The surface this binder covers on the F-box associated domain-containing protein of Arabidopsis lyrata subsp. lyrata is assembled from distant parts of the sequence: a helix near the N-terminus, some central strand residues, and a strand with flanking loops near the C-terminus. All the complexes here are modeled, and the outcomes drawn from them are predictions rather than measurements.

Target sequence: MCSSRTYFNLTEFVSILSGIVNPNICVDVVGKVVNVRELVFVPSVEHSHGGYFELYFGLRDTECIHLEYSLTGDLAVEFYDLWKRRSRNTVICIIRFVKLELSQERRWRCTNVSGCTRIMLNPNLSITDEMLCWNPENDQVPIITRKENAME

Starting minibinder, 90 residues: SSKLKKMTKELLRELLKEVKKLPDKPDEIVQLLMRKYMRKIRKAAKKQPGDVVEIVTATDKNGNEVKVRYEKIDGKVNIMMHLTINENAQ

Co-folded model of the target and the binder:
């Protein structure tokens, strides 16, 4: 079967973090890559090579909401290499078939599903162009002031 | 520009309506709404030709006020937004 179309079922970060998304289904996400940590080896006797590689990074959406991603295995190594060799400071990432998991701090985060998760860095799509034009460095944190009526 | 200023004021009025609908107005949720509208204003400002500096204010019947200052200089847009929420005295 030849697919003539690619559809993204993008899920908002606010929905993920609020817990309303069914964690038993995979979702698609898009965001700016931020806070890429170091690639680490995690020892595990259950793995054929004595462990697996793990990489944490963040995604920031256009609402300035941050979503943590735990990338494991060969994808972590490949992503880290691409990140280190990137040609521009801003990387927009689309990740398809993402699994949701609850961290030890009881925060929802994302991880890959072996054999299913696909990662695209700065794909040639209109959403990439839209997000590249968005510049969070120029946004100031919005200010809320709460005032009470005068007491009489 | 006059067109951008009018569009901005309508966006601020929409923000005030959304804030009013919130049953509980925690800062975190209100800030998400404010950032949504800051992004809309930025997108509109990016489309305008030339440089612009504007201050736009909107108010509602409950005494809530939102003020935004945006400037576009050499294609770079900076936005600051300040929402004042009038708490009822009990």

Edits always refer to the binder, and each step is made on and compared with the incumbent, the best design so far.

Step 1 combines p.Asp24Val, p.Leu32Gly and p.Lys36Arg, and is predicted to be helpful. The starting design cannot be placed reliably on the target, but this one can. Arg36, in the binder's second helix, forms salt bridges with target Glu12 and Glu63. Binder Gly32 only grazes target Val14, Glu63 and Ile65, while the loop residue Val24 brushes target Ser18. Arginine suits the acidic pair, and removing the leucine may let the helix approach, though their contributions are not separated here. All three edits carry forward.

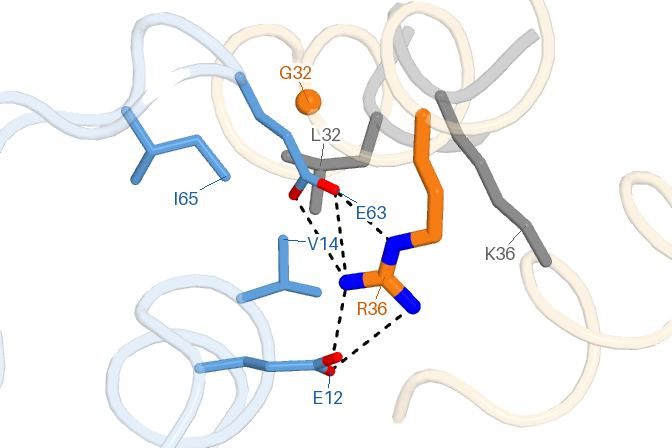
The edits p.Lys36Arg and p.Leu32Gly near target Glu12, Val14, Glu63 and Ile65, with old side chains gray, new ones orange and target residues blue. Throughout, dashed lines are the polar contacts of just the one model drawn; the text follows the consensus of the predictions, so the two can differ.

Step 2, p.Asn88Ser, is predicted to be harmless but no improvement. In the binder's tail, asparagine rests against target Glu148 and Asn149 and hydrogen-bonds to the latter's backbone. Serine keeps only the bond, which suggests that the packing matters little. The incumbent stays.

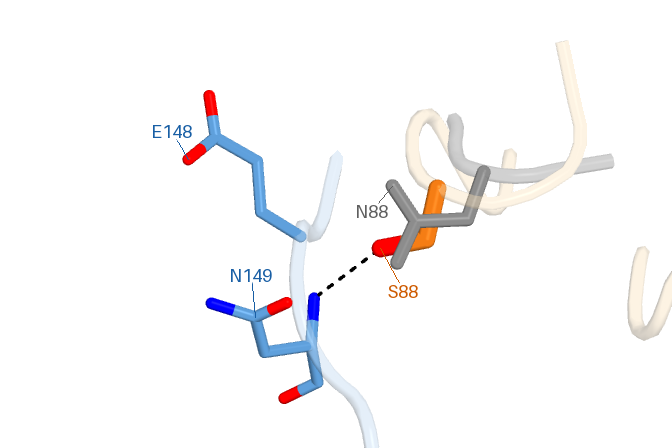
The p.Asn88Ser edit beside target Glu148 and Asn149.

Step 3 brings p.Leu22Ile, p.Arg36Val and p.Arg39Asn, and the calculation disfavors the set. No dependable binding arrangement remains. In the incumbent, Leu22 lightly touches target Val14 and Ser18, Arg36 pairs with the two target glutamates, and Arg39 hydrogen-bonds to target Thr62. Removing two positive charges near an acidic patch is a plausible cause, although the loop edit could contribute.

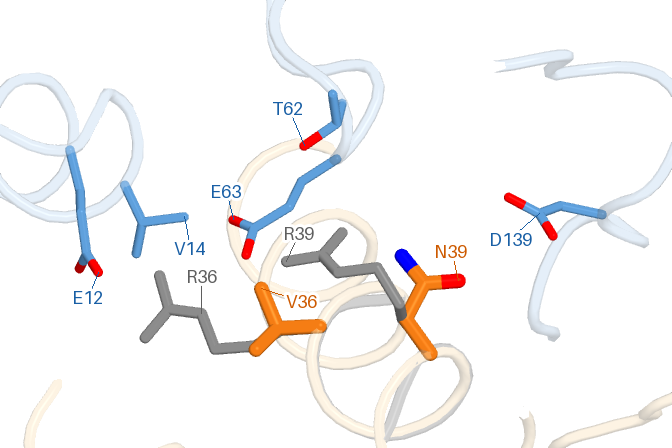
The edits p.Arg36Val and p.Arg39Asn, laid onto the earlier pose, with target Glu12, Val14, Thr62, Glu63 and Asp139.

In step 4, p.Met34Trp is predicted to be very harmful. Binder Met34 lies in the second helix against target Pro142 and Ile144, and with tryptophan the model no longer settles on a placement. A flexible methionine can probably adapt to a space that a broad, rigid ring cannot.

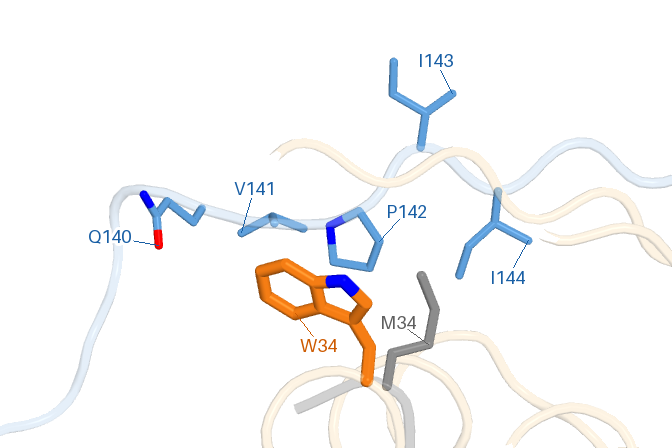
The p.Met34Trp edit with target Gln140 through Ile144.

Step 5 is p.Ile85Leu, which the calculation neither favors nor disfavors. This position in the binder's third strand keeps its backbone hydrogen bonds to target Thr145 and Lys147. Its packing against target Arg146 disappears, as does that of binder Ile29 against target Ser18. The strand pairing seems more important than the side chain's branching, and Ile85 is retained.

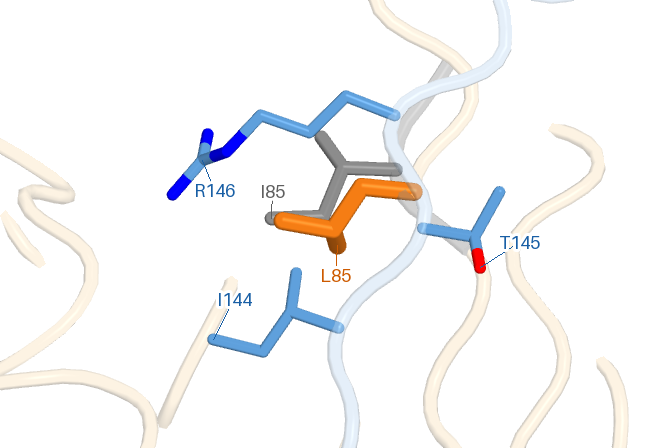
The p.Ile85Leu edit alongside target Ile144, Thr145 and Arg146.

Step 6 groups p.Leu22Phe, p.Arg36Lys and p.Leu83Ile, which together are predicted to be harmful. The binder's position becomes too uncertain to read new contacts. The edits touch three separate areas: the loop beside the target helix, the salt bridges, and the strand where binder Leu83 pairs with the backbone of target Ile143 and Thr145. Any of them could be responsible.

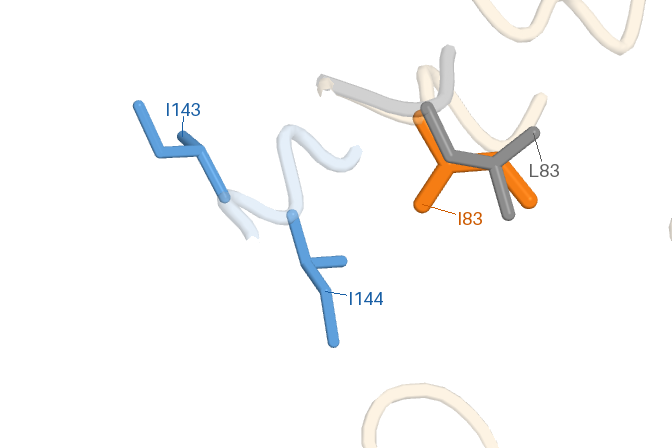
The p.Leu83Ile edit next to target Ile143 and Ile144.

Step 7 takes p.Arg36Lys alone, and it is disfavored by the calculation. Lysine lies against both target glutamates but forms a salt bridge only with Glu12. Binder Glu28 also stops packing against target Ile65, and binder Arg42 loses a hydrogen bond to the backbone of target Asn138. Since the charge is unchanged, the likely difference is arginine's wide guanidinium group, which can engage two carboxylates at once.

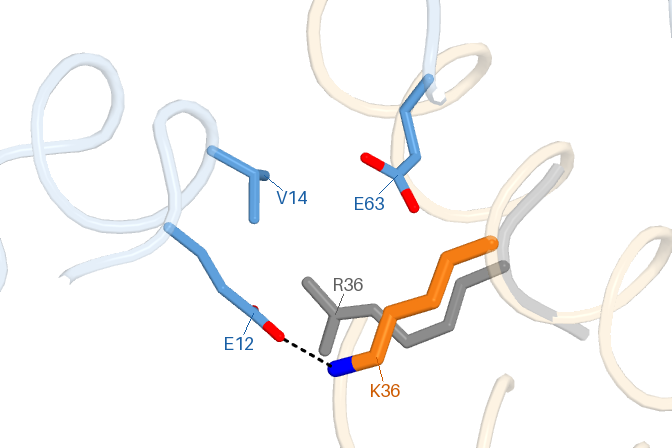
The p.Arg36Lys edit with target Glu12, Val14 and Glu63.

For step 8, p.Val24Asp, p.Gln31Leu, p.Arg36Lys and p.Met80Asn are jointly predicted to be harmful. Binder Lys36 again bridges only to target Glu12. Binder Asp24 has no stable partner, and nearby Pro23 and Ile29 lose their packing against target Ser18, with Pro23 also leaving target Ile20. Binder Leu31 cannot make glutamine's hydrogen bond to the backbone of target Pro142, and binder Asn80 only skims target Gln140, where methionine packed. The lysine is already a liability alone, so this says little about the other three.

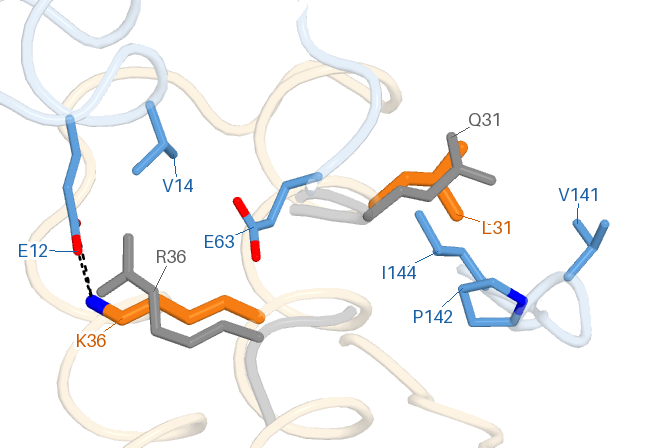
The edits p.Arg36Lys and p.Gln31Leu with target Glu12, Val14, Glu63, Val141, Pro142 and Ile144.

Step 9 makes p.Asp27Leu, and the calculation disfavors it. Near the start of the binder's second helix, either side chain packs against target Ile144, but only aspartate forms a salt bridge with target Arg146. Packing is also lost between binder Pro23 and target Ile20, and between binder Ile85 and target Arg146. Hydrophobic contact apparently cannot stand in for the charge pair.

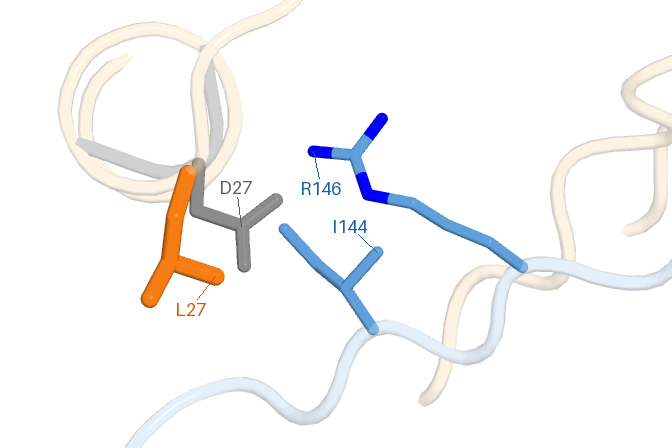
The p.Asp27Leu edit near target Ile144 and Arg146.

Step 10, p.Met34Phe, is strongly disfavored by the calculation. As with tryptophan, replacing the methionine that rests on target Pro142 and Ile144 leaves no reliable complex. Two aromatic replacements now point to a restriction on shape, which hydrophobicity alone does not satisfy.

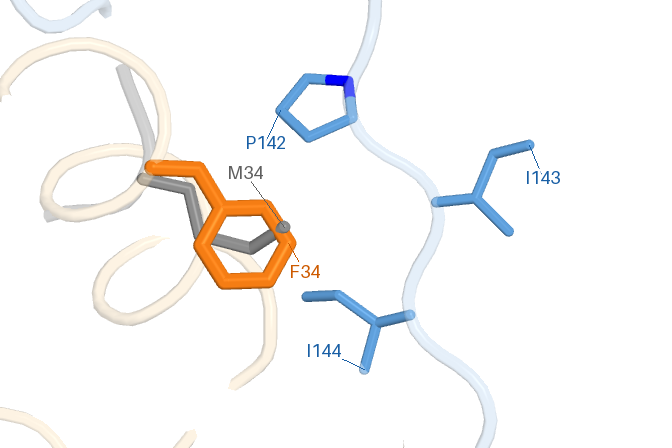
The p.Met34Phe edit beside target Pro142, Ile143 and Ile144.

In step 11, p.Ile29Val is predicted to be very helpful. This residue of the second helix shifts from packing against target Leu17 and Ser18 to target Val14 and Leu17. Binder Leu22 now settles against target Ser18, binder Val24 makes a backbone-to-backbone hydrogen bond with that serine, and binder Glu28 gains a hydrogen bond to target His66. Hydrogen bonds from binder Arg39 and Arg42 to target Thr62 and Asn138, respectively, are lost. Trimming one methyl group seems to let the neighboring loop seat more closely, and this becomes the incumbent.

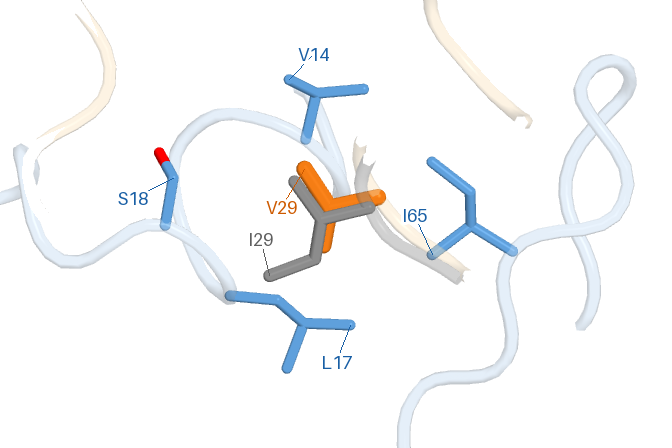
The p.Ile29Val edit among target Val14, Leu17, Ser18 and Ile65.

Step 12 combines p.Gln31Leu, p.Arg42Lys, p.Met80Asn and p.Leu83Thr, and the calculation favors the result. Binder Leu31 gives up a hydrogen bond but stays against target Pro142 and Ile144, a nonpolar surface suited to leucine. Binder Thr83 preserves the strand pairing, while Lys42 lacks arginine's salt bridge to target Asp139. Target Gln140 is only brushed by binder Lys42 and Asn80, but gains packing from binder Met38 and a hydrogen bond from binder Asn78. Binder Val29 and Met34 lose packing against target Val14 and Ile144, respectively. No single edit can claim the benefit, and all four carry forward.

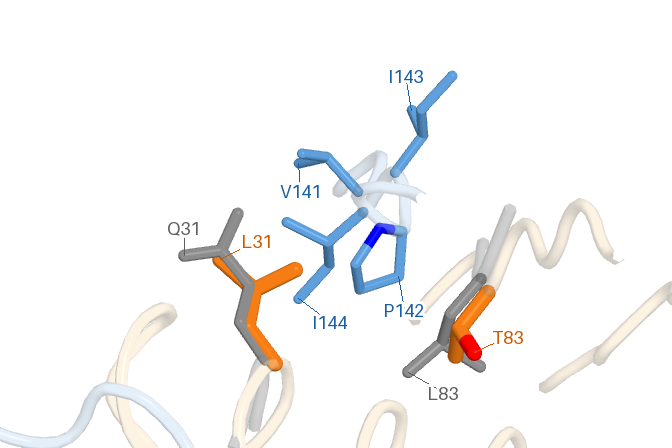
The edits p.Gln31Leu and p.Leu83Thr with target Val141 through Ile144.

Step 13 introduces p.Pro26Tyr, p.Leu31Tyr, p.Met81Phe and p.His82Leu, a set predicted to be very harmful. Binder Tyr31 keeps leucine's partners and Phe81 adds packing against target Pro142, but binder Leu82 loses histidine's packing and hydrogen bond with target Thr145. Binder Tyr26 makes only glancing contacts, and its loop neighbors Pro23 and Val24 lose their hold on target Ile20 and Ser18. Removing a proline that may shape this loop is one possible cause, and the missing histidine is another.

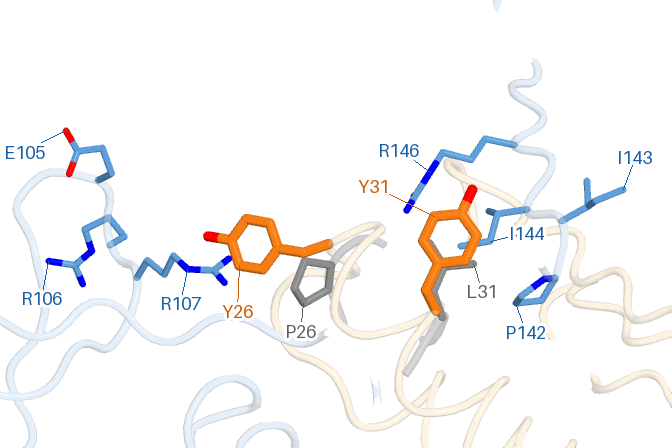
The edits p.Leu31Tyr and p.Pro26Tyr with target Glu105 through Arg107, Pro142 through Ile144, and Arg146.

Step 14 applies p.Glu28Arg, p.Arg35His, p.Met38Gln and p.His82Tyr, and is heavily disfavored by the calculation. The variant has no trustworthy docked position. In the incumbent, Glu28 packs against target Ile65, hydrogen-bonds to target His66 and forms a salt bridge with target Arg107, so reversing its charge may cause repulsion. The other sites are engaged too: binder Arg35 with target Glu63, Cys64 and Pro142, binder Met38 with target Gln140 and Pro142, and binder His82 with target Ile143 and Thr145. The blame cannot be divided among them.

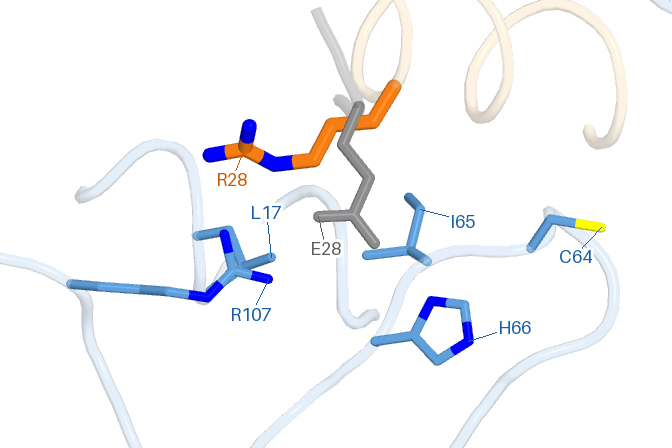
The p.Glu28Arg edit, laid onto the earlier pose, with target Leu17, Cys64, Ile65, His66 and Arg107.

With p.Leu22Phe, p.Glu28Lys and p.Glu87Asp, step 15 is predicted to be severely harmful. Again the model cannot place the binder with confidence, and again a positive side chain replaces the partner of target Arg107. Binder Glu87 normally lies along target Arg146, Lys147 and Glu148, with a salt bridge to the arginine that a shorter aspartate might struggle to make. Enlarging binder Leu22, which rests on target Ser18, is a third suspect.

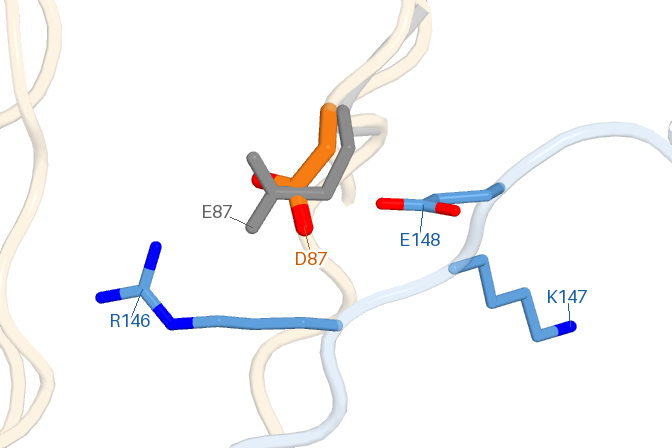
The p.Glu87Asp edit, laid onto the earlier pose, with target Arg146, Lys147 and Glu148.

Step 16 isolates p.Leu22Phe, and the calculation strongly disfavors it. Phenylalanine reaches target Val14 and Ile20 as well as Ser18, so the contacts do not explain the decline. This edit might account for much of step 15, which weakens that step as evidence about either glutamate.

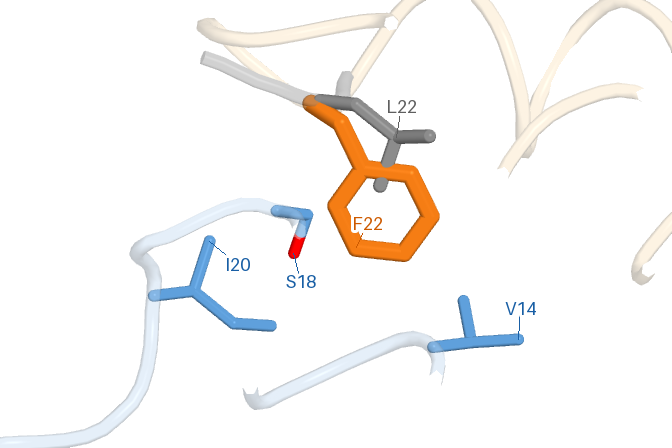
The p.Leu22Phe edit near target Val14, Ser18 and Ile20.

In step 17, p.Ala89Pro is predicted to be harmless, with no clear gain. Neither residue makes lasting contact with the target from this spot in the binder's tail, which probably explains the indifference. The incumbent keeps alanine.

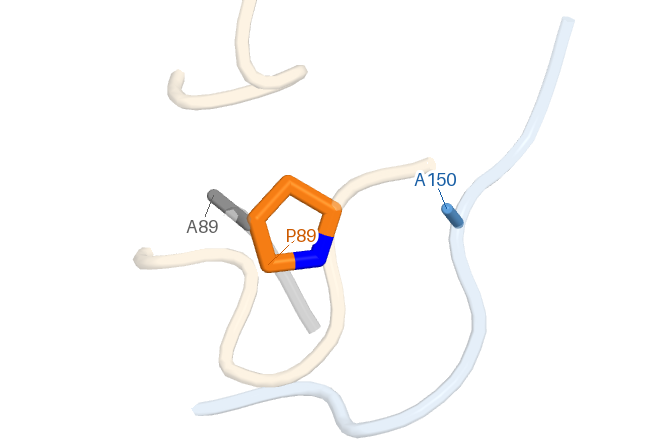
The p.Ala89Pro edit with target Ala150.

Step 18, p.Val30Leu, is predicted to be harmful. Both side chains pack against target Ile144 from the second helix. With leucine, binder Met34 regains contact with that isoleucine while binder Ile85 loses it. The larger residue may upset the way the binder's helix and strand share this one target side chain.

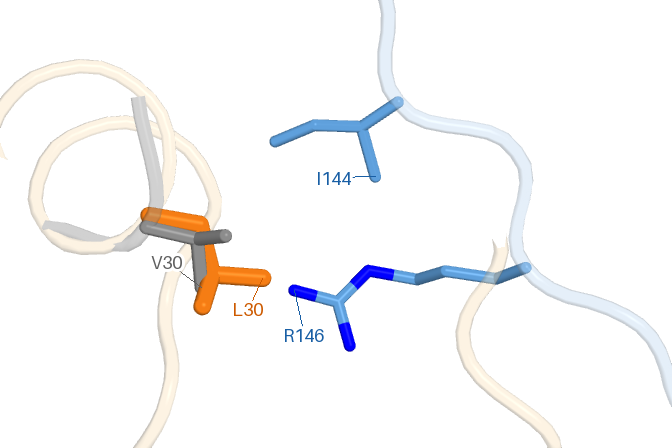
The p.Val30Leu edit beside target Ile144 and Arg146.

The best design is therefore the incumbent from step 12, which is strongly favored over the start and has a confidently modeled interface. It carries p.Asp24Val, p.Ile29Val, p.Gln31Leu, p.Leu32Gly, p.Lys36Arg, p.Arg42Lys, p.Met80Asn and p.Leu83Thr.

Final sequence: SSKLKKMTKELLRELLKEVKKLPVKPDEVVLGLMRRYMRKIKKAAKKQPGDVVEIVTATDKNGNEVKVRYEKIDGKVNINMHTTINENAQ

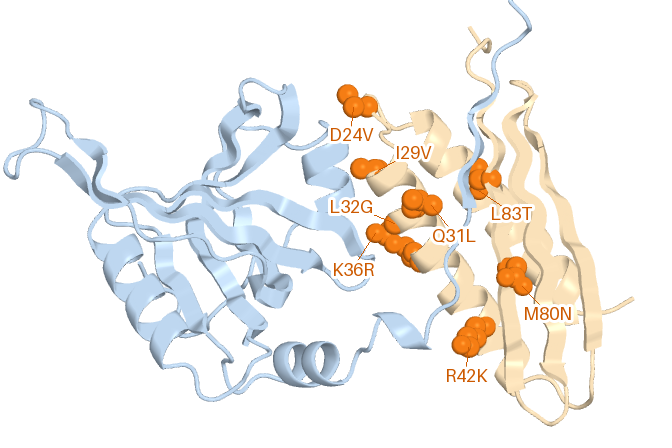
The whole final complex, with the target pale blue, the binder pale orange and side chains that differ from the start as orange spheres.

Against this target, the predictions favor a binder that pairs a strand with the target's C-terminal strand and lays a helix alongside. Binder positions 81, 83, 85 and 87 supply backbone hydrogen bonds to target Ile143, Thr145 and Lys147. That pairing accepts leucine or threonine at 83 and isoleucine or leucine at 85, and binder His82 adds a side-chain bond to target Thr145.

On the helix, they favor matched charges: binder Arg36, in preference to lysine, for target Glu12 and Glu63, and binder Asp27 for target Arg146. Binder Glu28 opposite target Arg107 also looks worth keeping, as do binder Arg35, Met38 and Glu87, though these are only ever edited in combination.

The nonpolar positions are predicted to do best with modest aliphatic side chains: binder Leu22 and Val29 against the target helix, and binder Val30, Leu31 and Met34 around target Pro142 and Ile144. The calculations argue against aromatic rings at binder positions 22 and 34, extra bulk at 29 and 30, and removal of the charged partners. Here a side chain that touches more of the target can still give a much poorer predicted fit.